Nanobody substitutions against a Bacteroidota plasmid stabilization protein

The starting design is a 119-residue nanobody (VHH) that lays CDR2 across a helical face of its target, a plasmid stabilization protein from Bacteroidota, while CDR3 reaches toward the target's N-terminal strand. All structures and binding effects here are computed, not measured.

Target sequence: MNFETSRQFDKMIFKIKDQSVKIRLKKIILRIAEAKNLNEIPNLTPIVGHPNYYRIKFGDYRVGISLEEDTIWFLYFGKRDESTYKKFP

Starting nanobody: EVQLVESGGGLVQPGGSLRLSCAASGRTISSYIMGWFRQAPGQEREFVALILWGGALTDYSDSAKGRFTISRDNAKNTVYLQMNSLKPEDTGVYFCAALRIRLGGRWYWGQGTQVTVSS

The two are predicted to dock like this:
Amino acid sequence: MNFETSRQFDKMIFKIKDQSVKIRLKKIILRIAEAKNLNEIPNLTPIVGHPNYYRIKFGDYRVGISLEEDTIWFLYFGKRDESTYKKFP
Amino acid sequence: EVQLVESGGGLVQPGGSLRLSCAASGRTISSYIMGWFRQAPGQEREFVALILWGGALTDYSDSAKGRFTISRDNAKNTVYLQMNSLKPEDTGVYFCAALRIRLGGRWYWGQGTQVTVSS
């Protein structure tokens, strides 16, 4: 199962200035890489109405992913209250 | 499969600098987490530095912070470790490592390059 990031995700990550947020996000990404299945990923929840779309919560932040066959796509990163529009999905 | 070849190691005096390179082949590294690890004689391999795909996320061991800088050039399929203010305790074999992020992903390792910091 491959791992990809969208351009939007990359831009959101590039804008992070808070080192503690960077460290926590890195840990989540490593946990996903080490997991054998989705059940091993903490704070992962499916998104109602959007098959194969998931949200990972940590503090005030969210990581949005999708599973497309053999690929995990990182699609979104941001604070929970910054998502006033339905950008994700 | 991704294959990793390190270079740039050598003998340097304390306070000196070295730049390590890791040339990747077989796969592009754009979708990999890249890192550097080191191993001194009689010690376990230890983490030095880590960099994610876009270069926006890096992490360093306590001993590397402020002295070492990891960077990547995805167009050249290469990762670098700039090492400044080198100390004798930095002596060891430095390994490039690649993690393909996927469910059940694995680390791939290079052969290593020797760094010796001695007067």
């Amino acid at each position: 199962m491959n791992f990809e990031t969208s351009r939007q995700f990359d831009k959101m990550i590039f804008k992070i200035k808070d080192q503690s947020v960077k460290i926590r996000l890195k840990k989540i990404i490593l946990r996903i890489a080490e997991a054998k299945n989705l059940n091993e990923i903490p704070n992962l929840t499916p998104i109602v109405g959007h098959p194969n779309y998931y949200r990972i919560k940590f503090g005030d932040y969210r990581v949005g992913i999708s599973l497309e066959e053999d690929t995990i796509w990182f699609l979104y990163f941001g604070k929970r209250d910054e998502s006033t529009y339905k950008k994700f999905p | 499969e991704v294959q990793l070849v390190e270079s740039g190691g050598g003998l340097v005096q304390p306070g000196g600098s070295l730049r390590l390179s890791c040339a990747a082949s077989g796969r592009t590294i754009s979708s990999y987490i890249m890192g550097w690890f080191r191993q001194a004689p009689g010690q376990e391999r230890e983490f030095v530095a880590l960099i994610l795909w876009g270069g926006a996320l890096t992490d360093y061991s306590d001993s590397a912070k402020g002295r070492f800088t990891i960077s990547r050039d995805n167009a050249k399929n290469t990762v670098y470790l700039q090492m400044n203010s080198l100390k004798p305790e930095d002596t060891g074999v430095y390994f490039c490592a690649a993690l393909r992020i996927r469910l059940g992903g694995r680390w791939y390792w290079g052969q290593g390059t020797q760094v010796t910091v001695s007067s």

Numbering is sequential along each chain, with no antibody scheme. In CDR2, L50, L52, W53, A56 and L57 cover a largely hydrophobic surface that includes target F3, I13, F14, L25, I29 and L30, and the binder's D59 forms a salt bridge with target K26. In CDR3, I101, G104 and G105 make backbone hydrogen bonds to target F3, A35 and A33, respectively. Each mutant is compared with the baseline, meaning the best design so far.

1. L103V lowers computed binding. The CDR3 leucine lies against target M1, A35, N37 and I72, and with valine the complex cannot be modelled reliably. A shorter, beta-branched side chain may be unable to span that patch, so leucine stays.

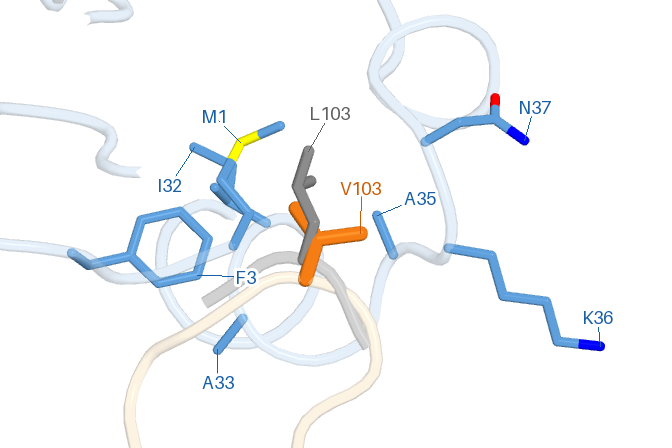
L103V near target M1, A35 and N37, with the old side chain gray, the new one orange and target residues blue. Each close-up shows one of several predicted models, with close polar atoms joined by dashes; the discussion ignores those that don't recur across predictions.

2. With S31D, computed binding goes down. This CDR1 serine only grazes target F3, and the mutant has no dependable placement. Putting a negative charge beside an aromatic ring and near target E4 is a possible cost.

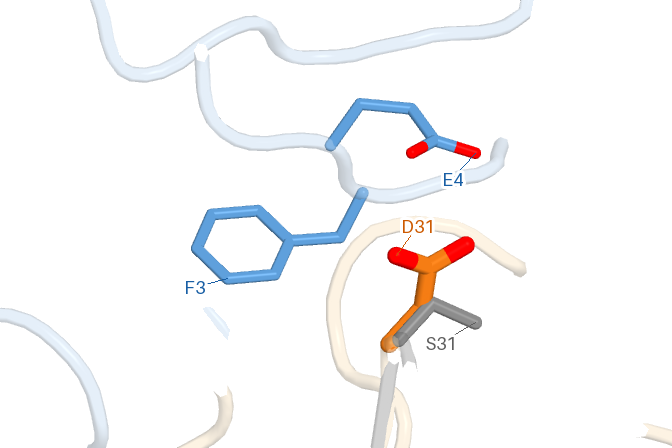
S31D laid onto the earlier pose, beside target F3 and E4.

3. W53R+D59Y+R102L+G104W also reduces computed binding. It removes the tryptophan covering target F3, T5 and I29, the salt bridge to target K26, an arginine against target M1 and N2, and a glycine bonded to target A35. No clear binding mode emerges, and the blame cannot be divided.

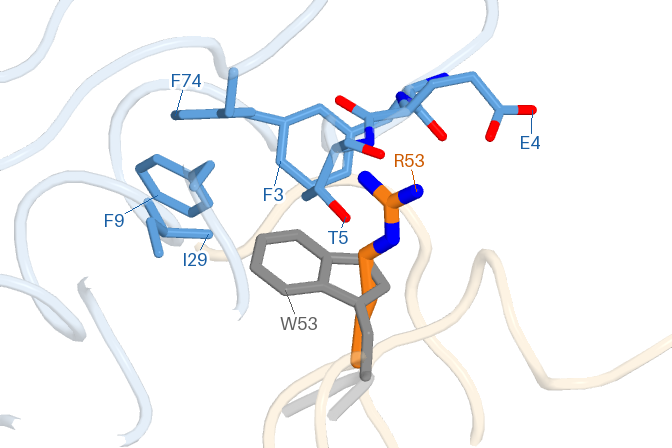
W53R superimposed on the earlier pose, among target F3, T5 and I29.

4. L52F raises computed binding. Leucine reaches only target I29, whereas phenylalanine spreads over target K26, I29 and L30, so the broad ring probably covers this helix better. Other contacts shift too: W53 trades target T5 for F74, and the binder's I101 trades target F3 for I72. F52 joins the baseline.

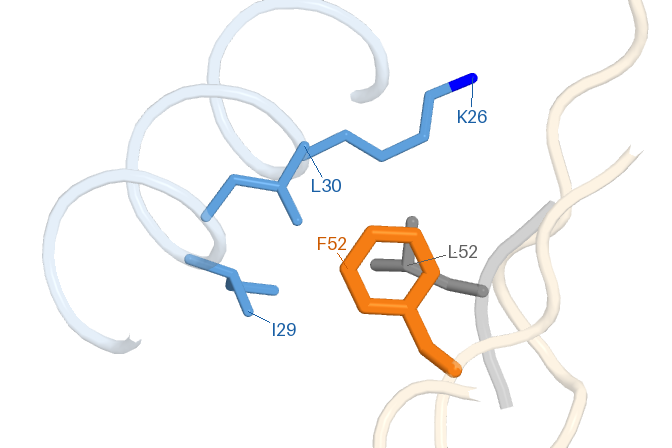
L52F against target K26, I29 and L30.

5. D59R sends computed binding sharply down. The aspartate's salt bridge with target K26 is removed, and a positive charge takes its place beside that lysine. Repulsion is a reasonable inference, although the mutant's structure is too uncertain to confirm it.

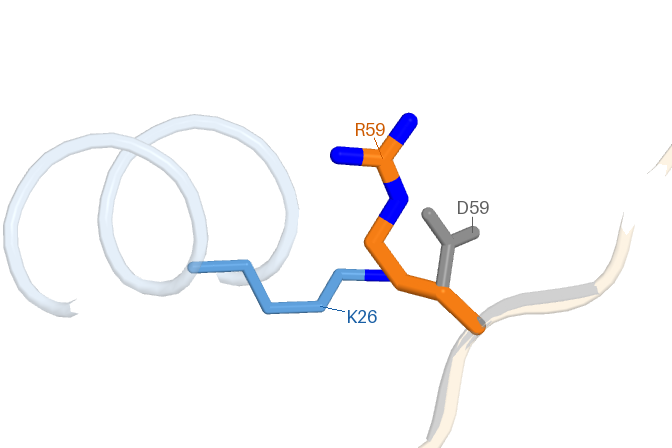
D59R laid onto the earlier pose, next to target K26.

6. For S30F+G55I+L103P+G104N, computed binding falls steeply. S30 and G55 have little contact to lose, but L103 now lies against target K36, N37, L38, L67 and I72 and shares a backbone hydrogen bond with target D70, as G104 does with target A35. Proline lacks an amide hydrogen and could disrupt this loop, but no substitution is isolated and the pose is unresolved.

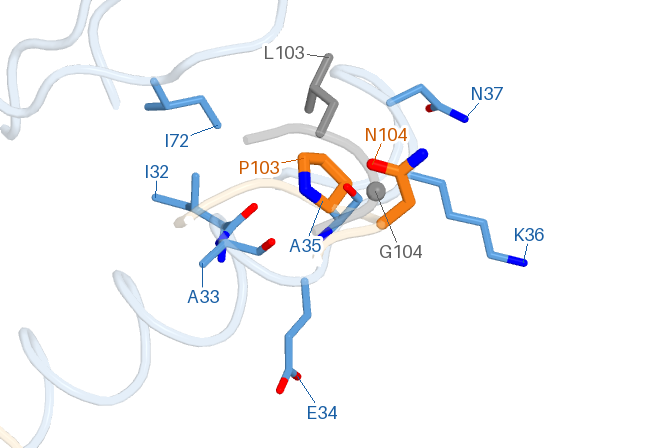
L103P+G104N overlaid on the earlier pose, near target A35, K36, N37 and I72.

7. S31V+L57F+L99F brings a large drop in computed binding. S31 has no consistent partner, while L57 rests on target I13, K22, L25 and K26, and L99 on target A33. The larger rings might crowd the helices, but without a trustworthy model of the mutant the cause stays open.

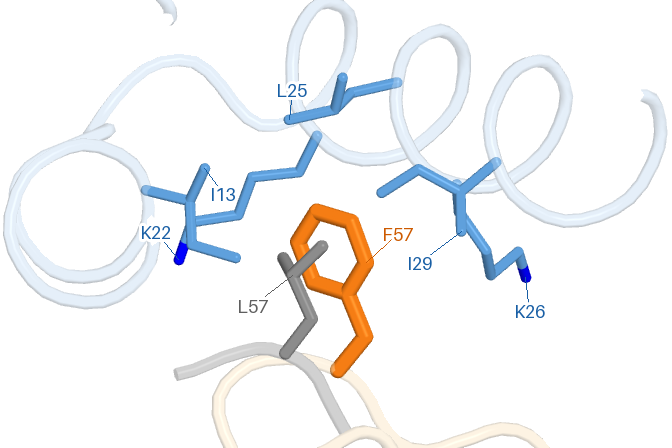
L57F among target I13, K22, L25 and K26.

8. L103G takes computed binding far down, leaving no reliable pose. Glycine deletes the side chain that fits among target L38, L67 and I72 and makes the loop more flexible. Together with the valine result, this suggests that the position needs leucine's hydrophobic reach.

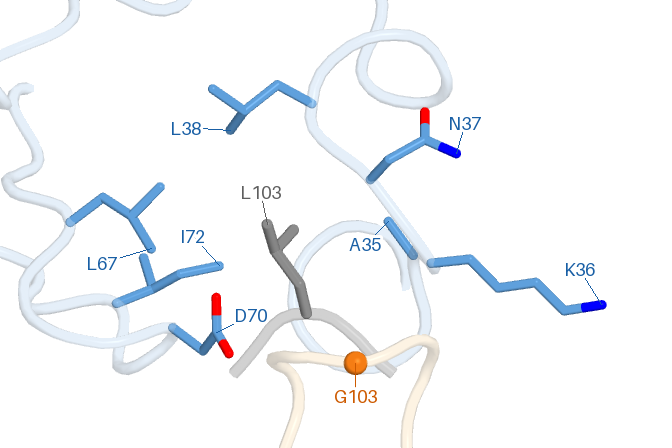
L103G placed on the earlier pose, near target L38, L67, D70 and I72.

9. With A56Y, computed binding goes up. The small CDR2 alanine touches target D10 and I13, while tyrosine extends along target D10, K11 and F14. Added surface against an exposed aromatic residue plausibly outweighs F52 losing target L30. Y56 is carried forward.

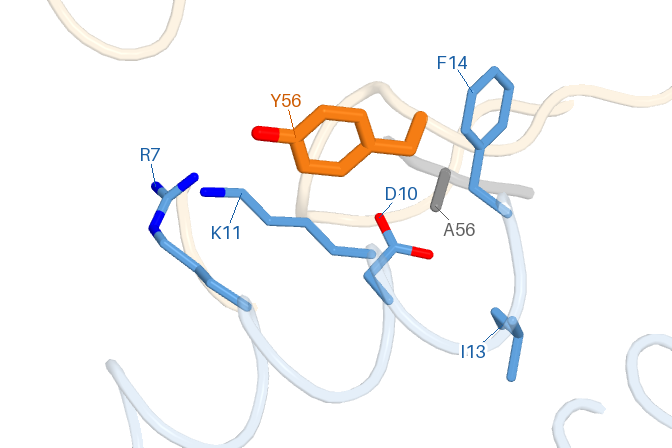
A56Y beside target D10, K11, I13 and F14.

10. R102G cuts computed binding heavily. The CDR3 arginine leans on target D70, whereas glycine only skims target I32, A33, A35 and I72. Distant contacts go as well, including G54's backbone hydrogen bond to target D10, which suggests that the whole binder settles differently.

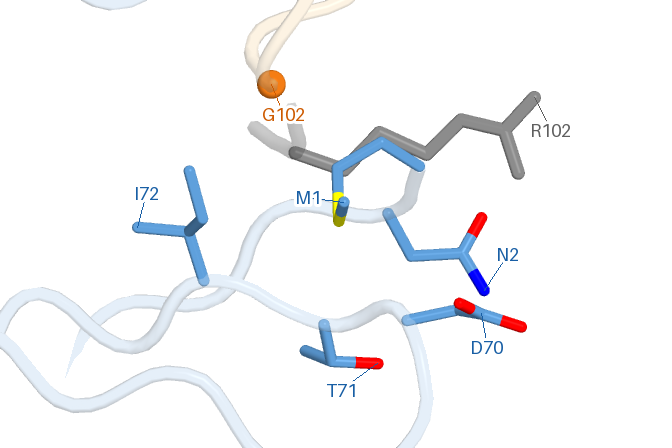
R102G with target M1, N2, D70 and I72.

11. Y56F moves computed binding down. The ring keeps target F14 but leaves target D10 and K11 for I13, and G54 loses its hydrogen bond to target D10. The hydroxyl may help orient the ring at this polar edge, so the baseline keeps tyrosine.

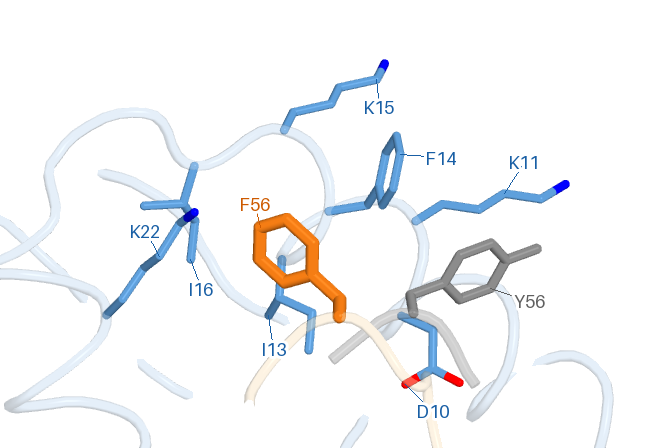
Y56F near target D10, K11, I13 and F14.

12. L99I+R100H+I101M+R102G drives computed binding far up. Previously R100, I101 and R102 engage target T71, I72 and D70, respectively. Now M101 lies among target F3, I29, A33 and F74, G102 makes a backbone hydrogen bond with target M1, and I99 adds target E34, while H100 makes little contact. W53 also regains target F3 and T5. Flexible methionine and glycine may together let CDR3 refit the hydrophobic surface, but the credit belongs to the group, and all four enter the baseline.

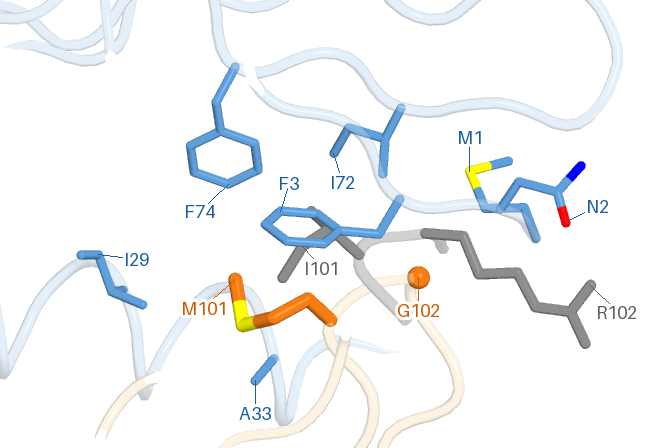
I101M+R102G among target M1, F3, I29, A33 and F74.

13. With S31H, computed binding declines. Histidine keeps the contact that serine now has with target F3 and adds a hydrogen bond to that residue's backbone. The contacts do not explain the loss, and an extra modelled hydrogen bond evidently guarantees nothing.

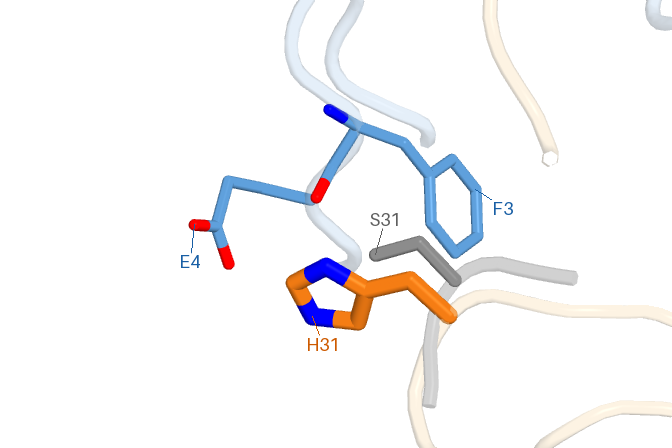
S31H beside target F3 and E4.

14. S31H+G54N+T58Y lifts computed binding. H31 again bonds to target F3, N54 reaches target F14 where glycine had no stable contact, and Y58 keeps threonine's backbone hydrogen bond to target K26. Nearby, Y56 gains target K22 and a hydrogen bond to the backbone of target I16, and F52 recovers target L30. Since S31H alone loses ground, the gain presumably depends on one or both CDR2 substitutions. All three are kept.

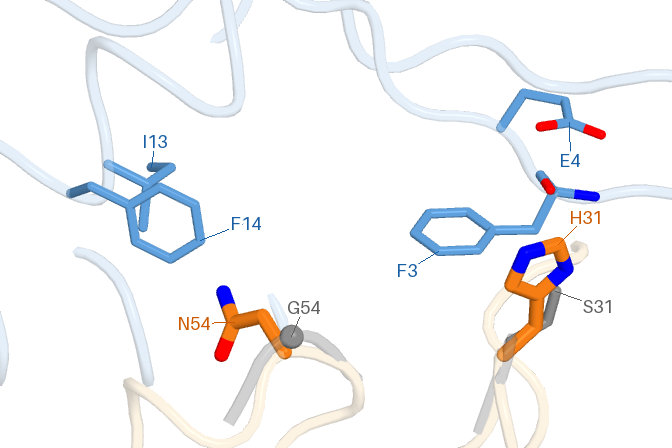
S31H+G54N with target F3, E4, I13 and F14.

15. G105H leaves computed binding about level. Glycine's backbone bond with target A33 gives way to a histidine bond to the backbone of target M1, and L103 takes over G102's bond to that same residue. The exchanges appear to cancel, and glycine stays.

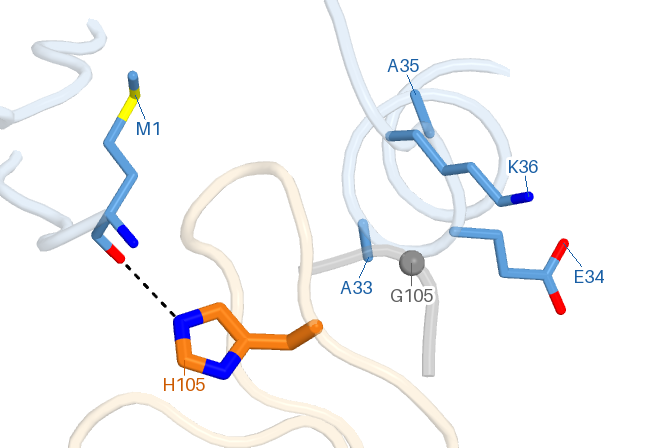
G105H near target M1, A33, E34 and A35.

16. With L57F, computed binding is essentially unchanged. The ring keeps target I13 and K26 and swaps target K22 for L25 and I29, but neighbouring F52 and Y56 lose contacts, including the bond to target I16. Extra bulk seems to come at the neighbours' expense, and the baseline keeps leucine.

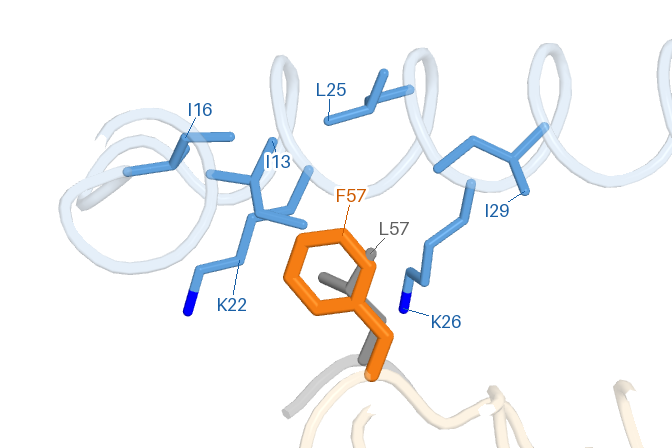
L57F against target I13, L25, K26 and I29.

17. G102R pulls computed binding far down. The backbone bond with target M1 disappears, arginine only brushes the region around target D70, and H31 and W53 lose interactions with target F3. The opposite substitution is also very costly in mutant 10, so the preference here apparently depends on context, most likely the rest of CDR3.

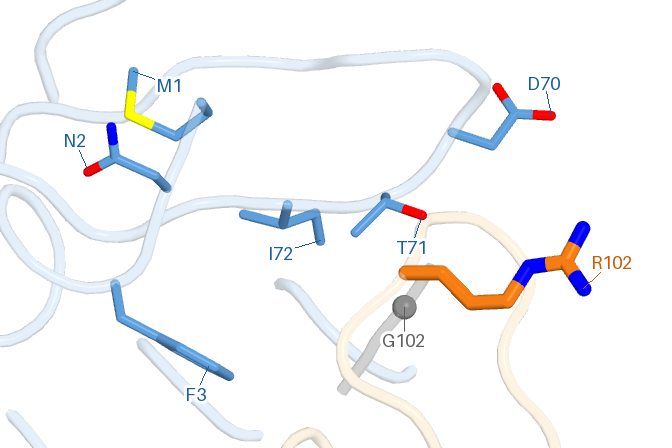
G102R with target M1, F3, D70 and I72.

18. F52L+D59F+G102T makes computed binding drop sharply. L52 retreats to target I29 alone, and T102 touches target M1 without glycine's backbone bond. F59 meets target K22 and K26, where aspartate by now has only a faint contact, but H31 and Y56 lose their hydrogen bonds to the target. Earlier mutants make positions 52 and 102 plausible causes, though neither is isolated here.

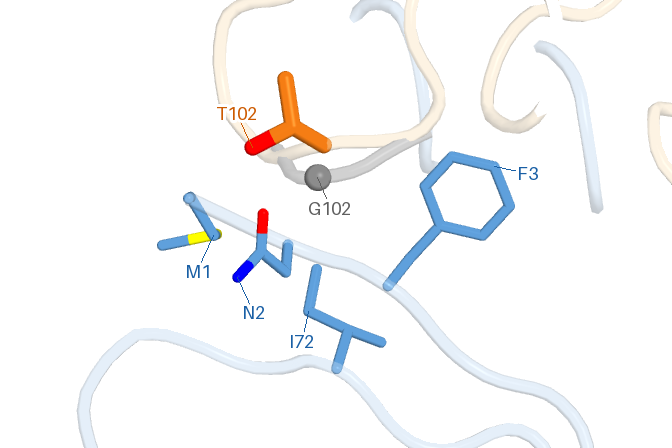
G102T beside target M1, N2, F3 and I72.

19. With L50F, computed binding holds about steady. Both side chains rest on target L30, and the larger ring finds no new partner, which may be why it adds nothing. Leucine is retained.

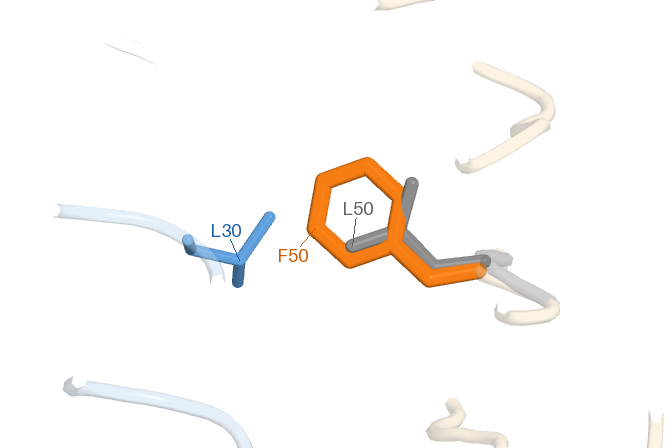
L50F next to target L30.

The best design overall is mutant 14, which carries S31H+L52F+G54N+A56Y+T58Y+L99I+R100H+I101M+R102G. Its computed binding is far above that of the start, and its interface is predicted with confidence.

Final nanobody: EVQLVESGGGLVQPGGSLRLSCAASGRTISHYIMGWFRQAPGQEREFVALIFWNGYLYDYSDSAKGRFTISRDNAKNTVYLQMNSLKPEDTGVYFCAAIHMGLGGRWYWGQGTQVTVSS

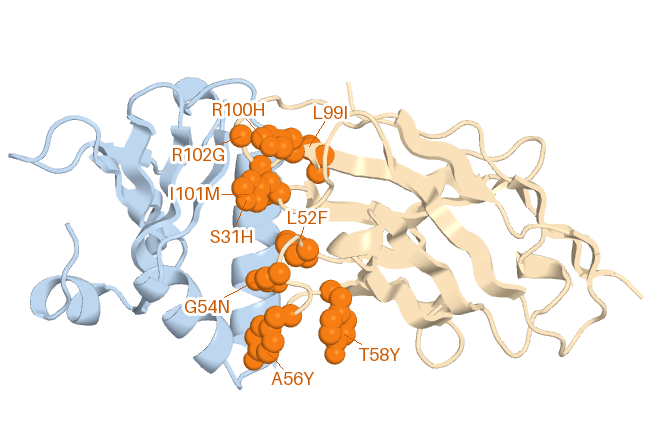
The whole final complex, with the target pale blue, the binder pale orange and side chains that differ from the start as orange spheres.

The predictions favor a binder that covers this target's helices with aromatic CDR2 side chains: F52 over target K26, I29 and L30, W53 between target F3 and I29, and Y56 against target F14, with its hydroxyl available for polar contacts. Leucine is enough at binder positions 50 and 57. In CDR3, they favor hydrophobic I99, M101 and L103 around a glycine at 102, with backbone hydrogen bonds to target M1 and A33. That glycine is favored only alongside the other CDR3 changes, just as H31 is favored only in the company of N54 and Y58.

The predictions argue against shortening L103, removing the hydroxyl of Y56, placing aspartate at binder position 31, putting arginine at 59 opposite target K26, and restoring arginine at 102 once the loop has been refitted.